Biochemist: The target is a bacterial CN hydrolase domain-containing protein: MRIACIQMDIIPGAVQFNLNRSIEFMDSIMDKKPDIICLPELFTTGYCLVEAKELAEPIPGHTTHLLSQKSREMGCFLIGGSILEQGDNSIYNTAVIFDRAGRIRAKYRKMHLFAPFDEPKYLTPGDRTIIVETEWGKVSVVICYDLRFPELFTELFATGVKIVFVVAEFPHPRLTDWKTLLMARAMDNRIYVIGVNRVGKDEKSSFFGHTLIVSPSGEIIDEMGEEEGVLMVDVDLDQVAKFL

The starting nanobody, numbered sequentially along its chain, is: EVQLVESGGGVVQPGRSLRLSCAASGFTLSDAIMHWVRQAPGKGLEWIGNILRGGNTNYNPSLKSLVTISRDDSTNTLYLQMNSLRAEDTAIYYCARKSPGGGGSLDFYELFDYWGKGTLVTVSS

This is the structural model for those sequences.
Amino acid sequence: MRIACIQMDIIPGAVQFNLNRSIEFMDSIMDKKPDIICLPELFTTGYCLVEAKELAEPIPGHTTHLLSQKSREMGCFLIGGSILEQGDNSIYNTAVIFDRAGRIRAKYRKMHLFAPFDEPKYLTPGDRTIIVETEWGKVSVVICYDLRFPELFTELFATGVKIVFVVAEFPHPRLTDWKTLLMARAMDNRIYVIGVNRVGKDEKSSFFGHTLIVSPSGEIIDEMGEEEGVLMVDVDLDQVAKFL
Amino acid sequence: EVQLVESGGGVVQPGRSLRLSCAASGFTLSDAIMHWVRQAPGKGLEWIGNILRGGNTNYNPSLKSLVTISRDDSTNTLYLQMNSLRAEDTAIYYCARKSPGGGGSLDFYELFDYWGKGTLVTVSS
């Protein structure tokens, strides 16, 4: 199984510019034939939450239609980071998983909102984890601050999940927390954990990237620095049982 | 009823500065996310930057040192200040209003519900 993680900068509120940048990254790796691609948290808007009402999209909508087309074109699963989702009367921070045919397999609404970024002021928390069945086994996604809640990972492990993606805009000075928590979640649950973070800065914060993958033994297999780019790694999910 | 009218284009020498205006009517500029976009001859659209409702501005990284977006709420006018102009800055410049919420559209143009007709800037010696 070949995994590609996109570490990118995000321009606040510049939905189409950010989306086009993500497509450029995906195009640059098309000949590498990834099996799963993953984008970071709120990759089209950033934490532009004062503008949430103007920026939120329905699912399906503009961003998810373009990601669906891209997933089908590339013939891969796509974890579309997260976007601001317009629900009936509420706005969510929502991750969407697409299959190789571009179908939406699941959407996950961030369960643990981050008060220092004013998330609870503008957004509604989700109420459940999600699981996607793949030819490699069960896969899930959680979002940023969810990483600090070990109960989520214990629940996912109990359902037989082999790999969890953590899509994020994880800011300085939290690099030690980022790496320590990702390693702990993987080791405690004997699963792969992949952190996919943004780089750059917004008005309030700077982001350190350090997109990385942790083995079920708690070892960092590969890690990026602070630059934009793509982390590519080959994993064998059938080996997860050997770490138990 | 909603209109956006760009002005201030023309022929300008390299190294000079130019300020473009976008007069808005039928809505209040500070109630919308506004964008500047340009199209060079024979090329696709290039996003320049935006101004959020609260007044914060964001720019295309390739243009960040060359442009400044501002808004005058008393005249309901959006501005694009361009400095150190180069021949490659020759383009039609548009202001555009972001439509509320997201849509089902696949076209970049359809994310904006109103556009100006554009103003031509020609940078030549």

Structural biologist: All structures and outcomes here are computed predictions, untested by experiment.

Biochemist: What does F108M, in the binder's CDR3, do?

Structural biologist: Predicted affinity increases greatly. The starting design has no reliable placement on the target, whereas this candidate docks with M108 against target Q16. Flexible methionine may fit where a rigid ring cannot. This becomes the parent sequence.

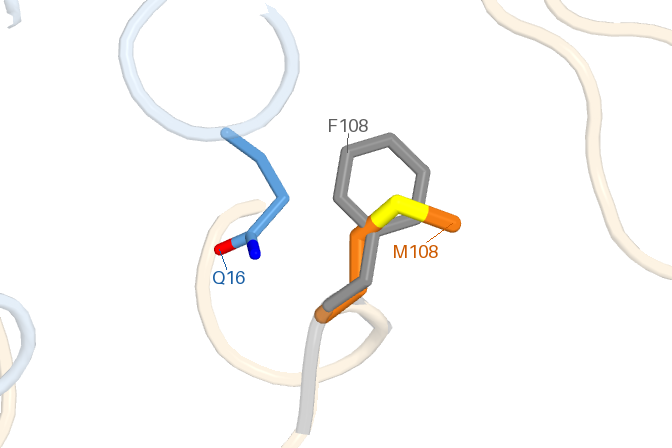
F108M beside target Q16, with the old side chain gray, the new one orange and the target's residues blue. These views use one predicted model apiece and draw its polar contacts as dashes; a bond that most other predictions lack is treated as absent in the text.

Biochemist: And D107S, next door?

Structural biologist: The modelled interaction is essentially unchanged, so D107 stays. Either residue only grazes target H62, suggesting the charge matters little. Binder G104 loses its backbone hydrogen bond to target H65, at no evident net cost.

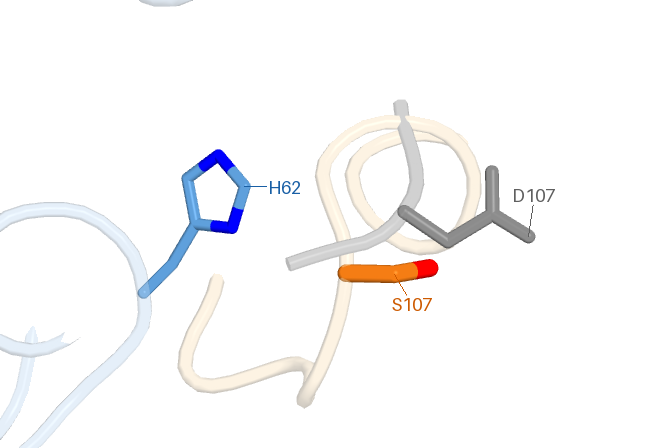
D107S with target H62.

Biochemist: What about G102T, also in CDR3?

Structural biologist: It is predicted to bind far worse. G102 makes a backbone-to-backbone hydrogen bond with target A56, and with threonine no convincing complex forms. The loop may need glycine's small size or backbone freedom here.

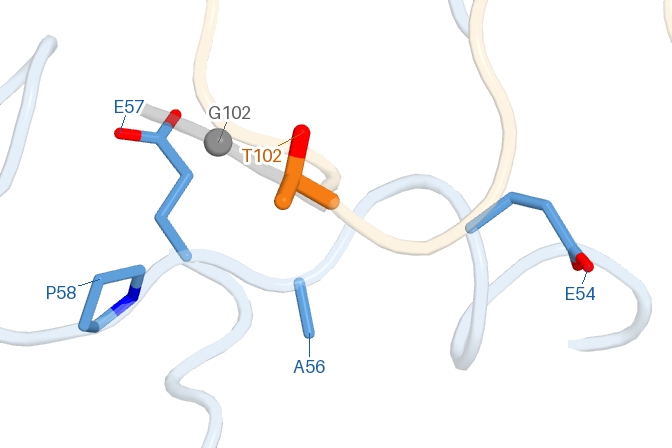
G102T with target E54, A56, E57 and P58.

Biochemist: How does S105V fare in that loop?

Structural biologist: This candidate is far inferior by the score. The backbone of S105 hydrogen-bonds to target H62, but the valine variant cannot be placed reliably. A branched side chain might disfavor the loop shape behind that bond.

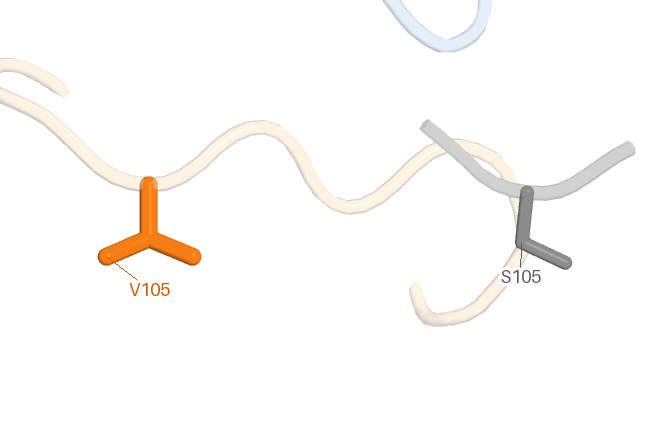
S105V laid onto the parent sequence's pose.

Biochemist: What happens with N58Y, in CDR2?

Structural biologist: The modelled interaction gets stronger, and the mutation is kept. Asparagine rests against target I11 and P12 and hydrogen-bonds to the P12 backbone. Tyrosine gives up that bond but keeps the packing, and reaches target E203 to touch and hydrogen-bond with it. That apparently also outweighs binder N56 losing its own bond to E203.

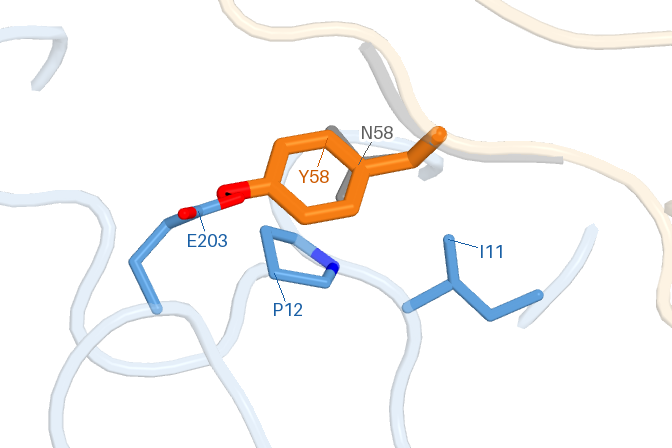
N58Y with target I11, P12 and E203.

Biochemist: And I33W, in CDR1?

Structural biologist: By the model, it is much less likely to bind. Isoleucine nestles against target E51 and L55, while tryptophan leaves the docking uncertain, probably because its double ring is too bulky.

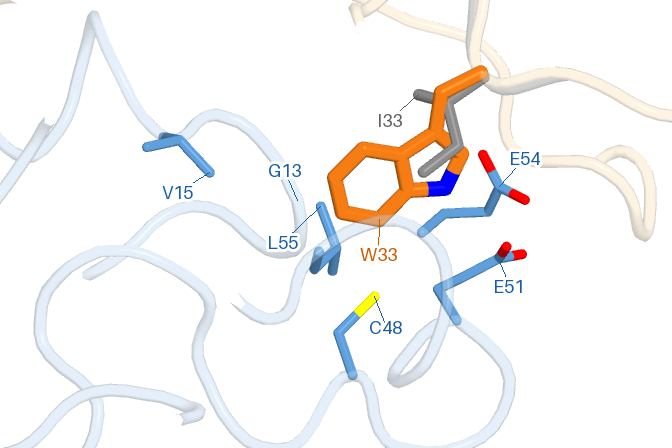
I33W laid onto the parent sequence's pose, among target residues including E51, E54 and L55.

Biochemist: What does R53I do in CDR2?

Structural biologist: It is predicted to bind better and joins the parent sequence. Arginine forms a salt bridge with target E51, hydrogen-bonds to the V50 backbone and touches E54. Isoleucine drops these contacts but retains the packing and backbone hydrogen bond with E51. Binder G54 gains a backbone bond to E51, while binder Y58 stops packing against E203. Perhaps the smaller residue lets the loop's backbone hold that glutamate better.

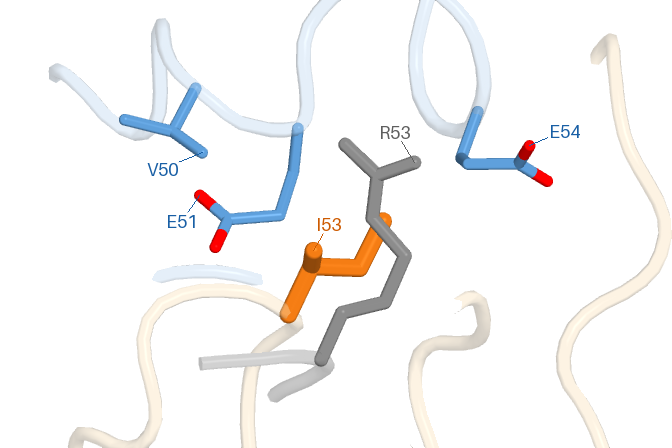
R53I with target V50, E51 and E54.

Biochemist: Back in CDR3, what about G102L?

Structural biologist: Predicted affinity decreases. In this parent sequence, glycine only brushes target A56, E57 and H62, and leucine likewise brushes A56, P58 and H62. Those contacts explain little, though as with threonine, the loop may prefer glycine's flexibility.

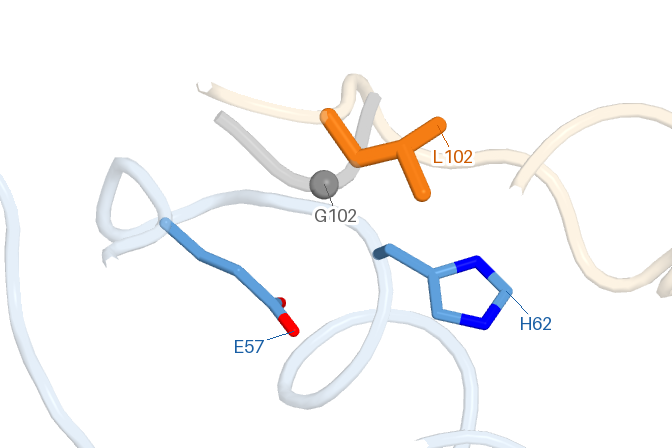
G102L with target E57 and H62.

Biochemist: And L52F, in CDR2?

Structural biologist: The modelled interaction gets much weaker. Leucine lies against target E51, whereas phenylalanine yields no dependable binding arrangement. Its ring may crowd the place where CDR2 meets that glutamate.

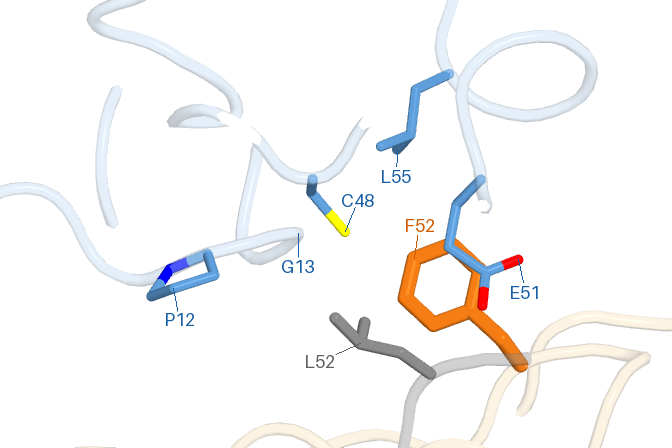
L52F with target P12, G13, C48, E51 and L55.

Biochemist: How does nearby G54K compare?

Structural biologist: Predicted affinity stays about level, so glycine remains. Lysine preserves the backbone bond to target E51, adding contact with V50 and a salt bridge to E203. However, binder Y58 loses its hydrogen bond to E203, so the changes may cancel.

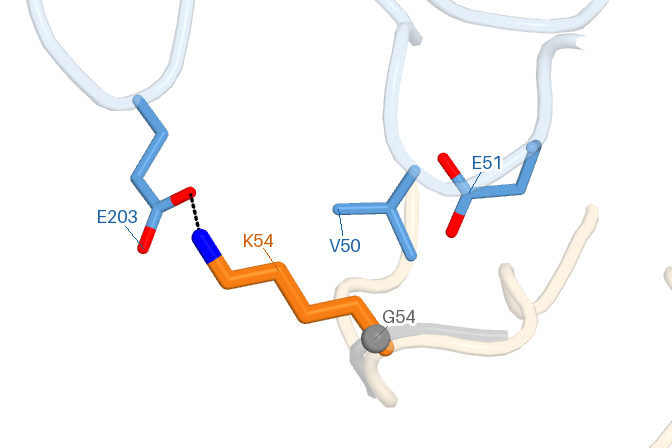
G54K with target V50, E51 and E203.

Biochemist: What about S99R/S105G, together in CDR3?

Structural biologist: The pair is superior by the score, and both carry forward. Position 99 only skims target E54 before and after, and position 105 keeps its backbone bond to target H62. Binder L111 gains contact with target V15, so the loop may settle differently. Neither mutation can be credited alone.

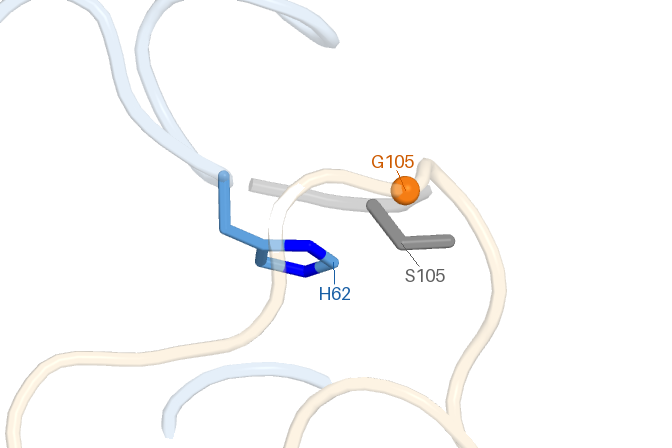
S105G with target H62.

Biochemist: What does L111F do in the same loop?

Structural biologist: This candidate is predicted to bind worse. Leucine touches target V15, Q16 and H62, while phenylalanine keeps V15 and Q16 but loses H62. A flat ring seems to suit this space less well.

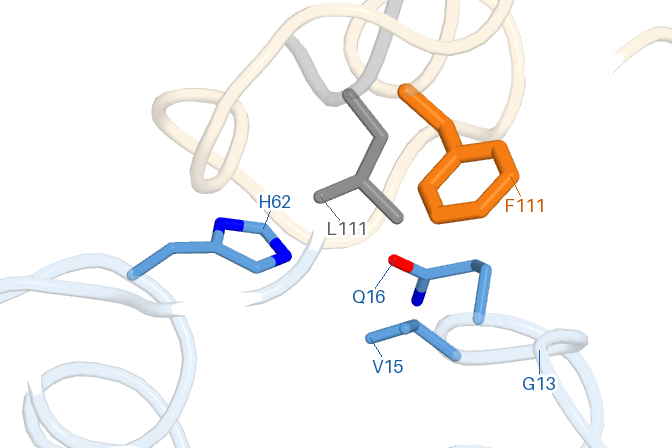
L111F with target G13, V15, Q16 and H62.

Biochemist: And Y58K, in CDR2?

Structural biologist: Predicted affinity decreases sharply. In the current parent sequence, tyrosine lies against target I11, P12 and E203 and hydrogen-bonds to E203. With lysine, no trustworthy docking emerges. A charge complementary to E203 apparently cannot replace the ring's broad surface.

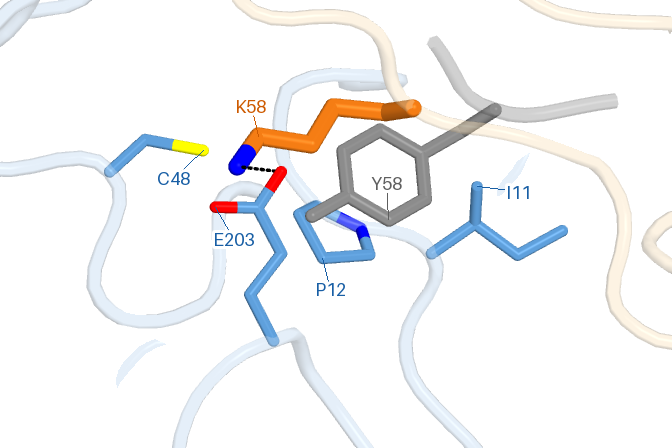
Y58K with target I11, P12, C48 and E203.

Biochemist: How does L111Y fare in CDR3?

Structural biologist: It is far less likely to bind, by the model. Tyrosine retains leucine's contacts with target V15 and Q16 and adds hydrogen bonds to the G13 and V15 backbones, yet loses H62, as phenylalanine does. Both rings may fit poorly, though the contacts don't explain tyrosine's larger penalty.

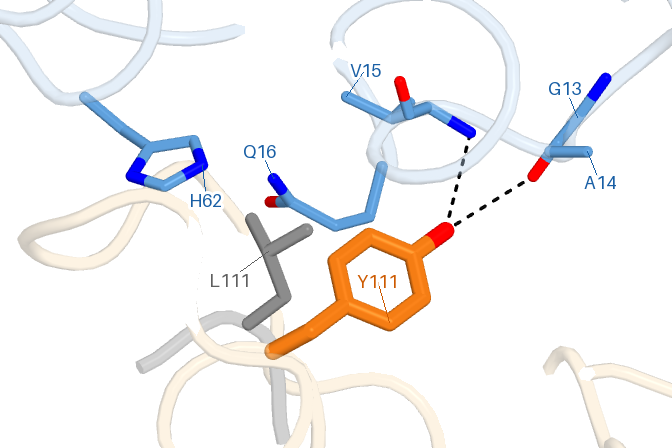
L111Y with target G13, A14, V15, Q16 and H62.

Biochemist: Which candidate is best overall?

Structural biologist: The one carrying R53I/N58Y/S99R/S105G/F108M, predicted to bind far better than the start, with a confidently modelled interface: EVQLVESGGGVVQPGRSLRLSCAASGFTLSDAIMHWVRQAPGKGLEWIGNILIGGNTYYNPSLKSLVTISRDDSTNTLYLQMNSLRAEDTAIYYCARKRPGGGGGLDMYELFDYWGKGTLVTVSS

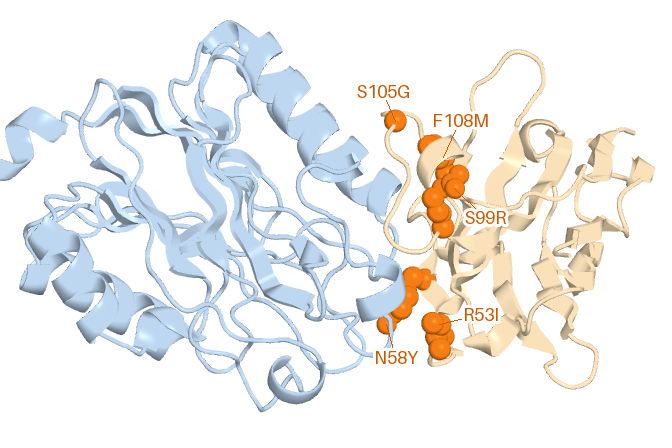
The final complex, with the target pale blue, the binder pale orange and side chains that differ from the start as orange spheres.

Biochemist: So what does this target want from a binder?

Structural biologist: The predictions favor tyrosine at binder position 58, spanning target I11, P12 and E203, with framework W47 and P61 covering target I11 and F17. Around target E51, they favor aliphatic side chains at binder positions 33, 52 and 53, plus backbone hydrogen bonds from 53 and 54.

In CDR3, they favor methionine at 108 against target Q16 and leucine at 111 against target V15, Q16 and H62. Binder L106 rests on target H65 and L66, while the backbones of glycines 101, 104 and 105 bond to target E54, H65 and H62, respectively.

They argue against aromatic replacements at binder positions 33, 52, 108 and 111, lysine at 58, threonine or leucine in place of G102, and valine at 105. Fit appears to matter most, since an added salt bridge or hydrogen bond does not by itself ensure higher predicted affinity.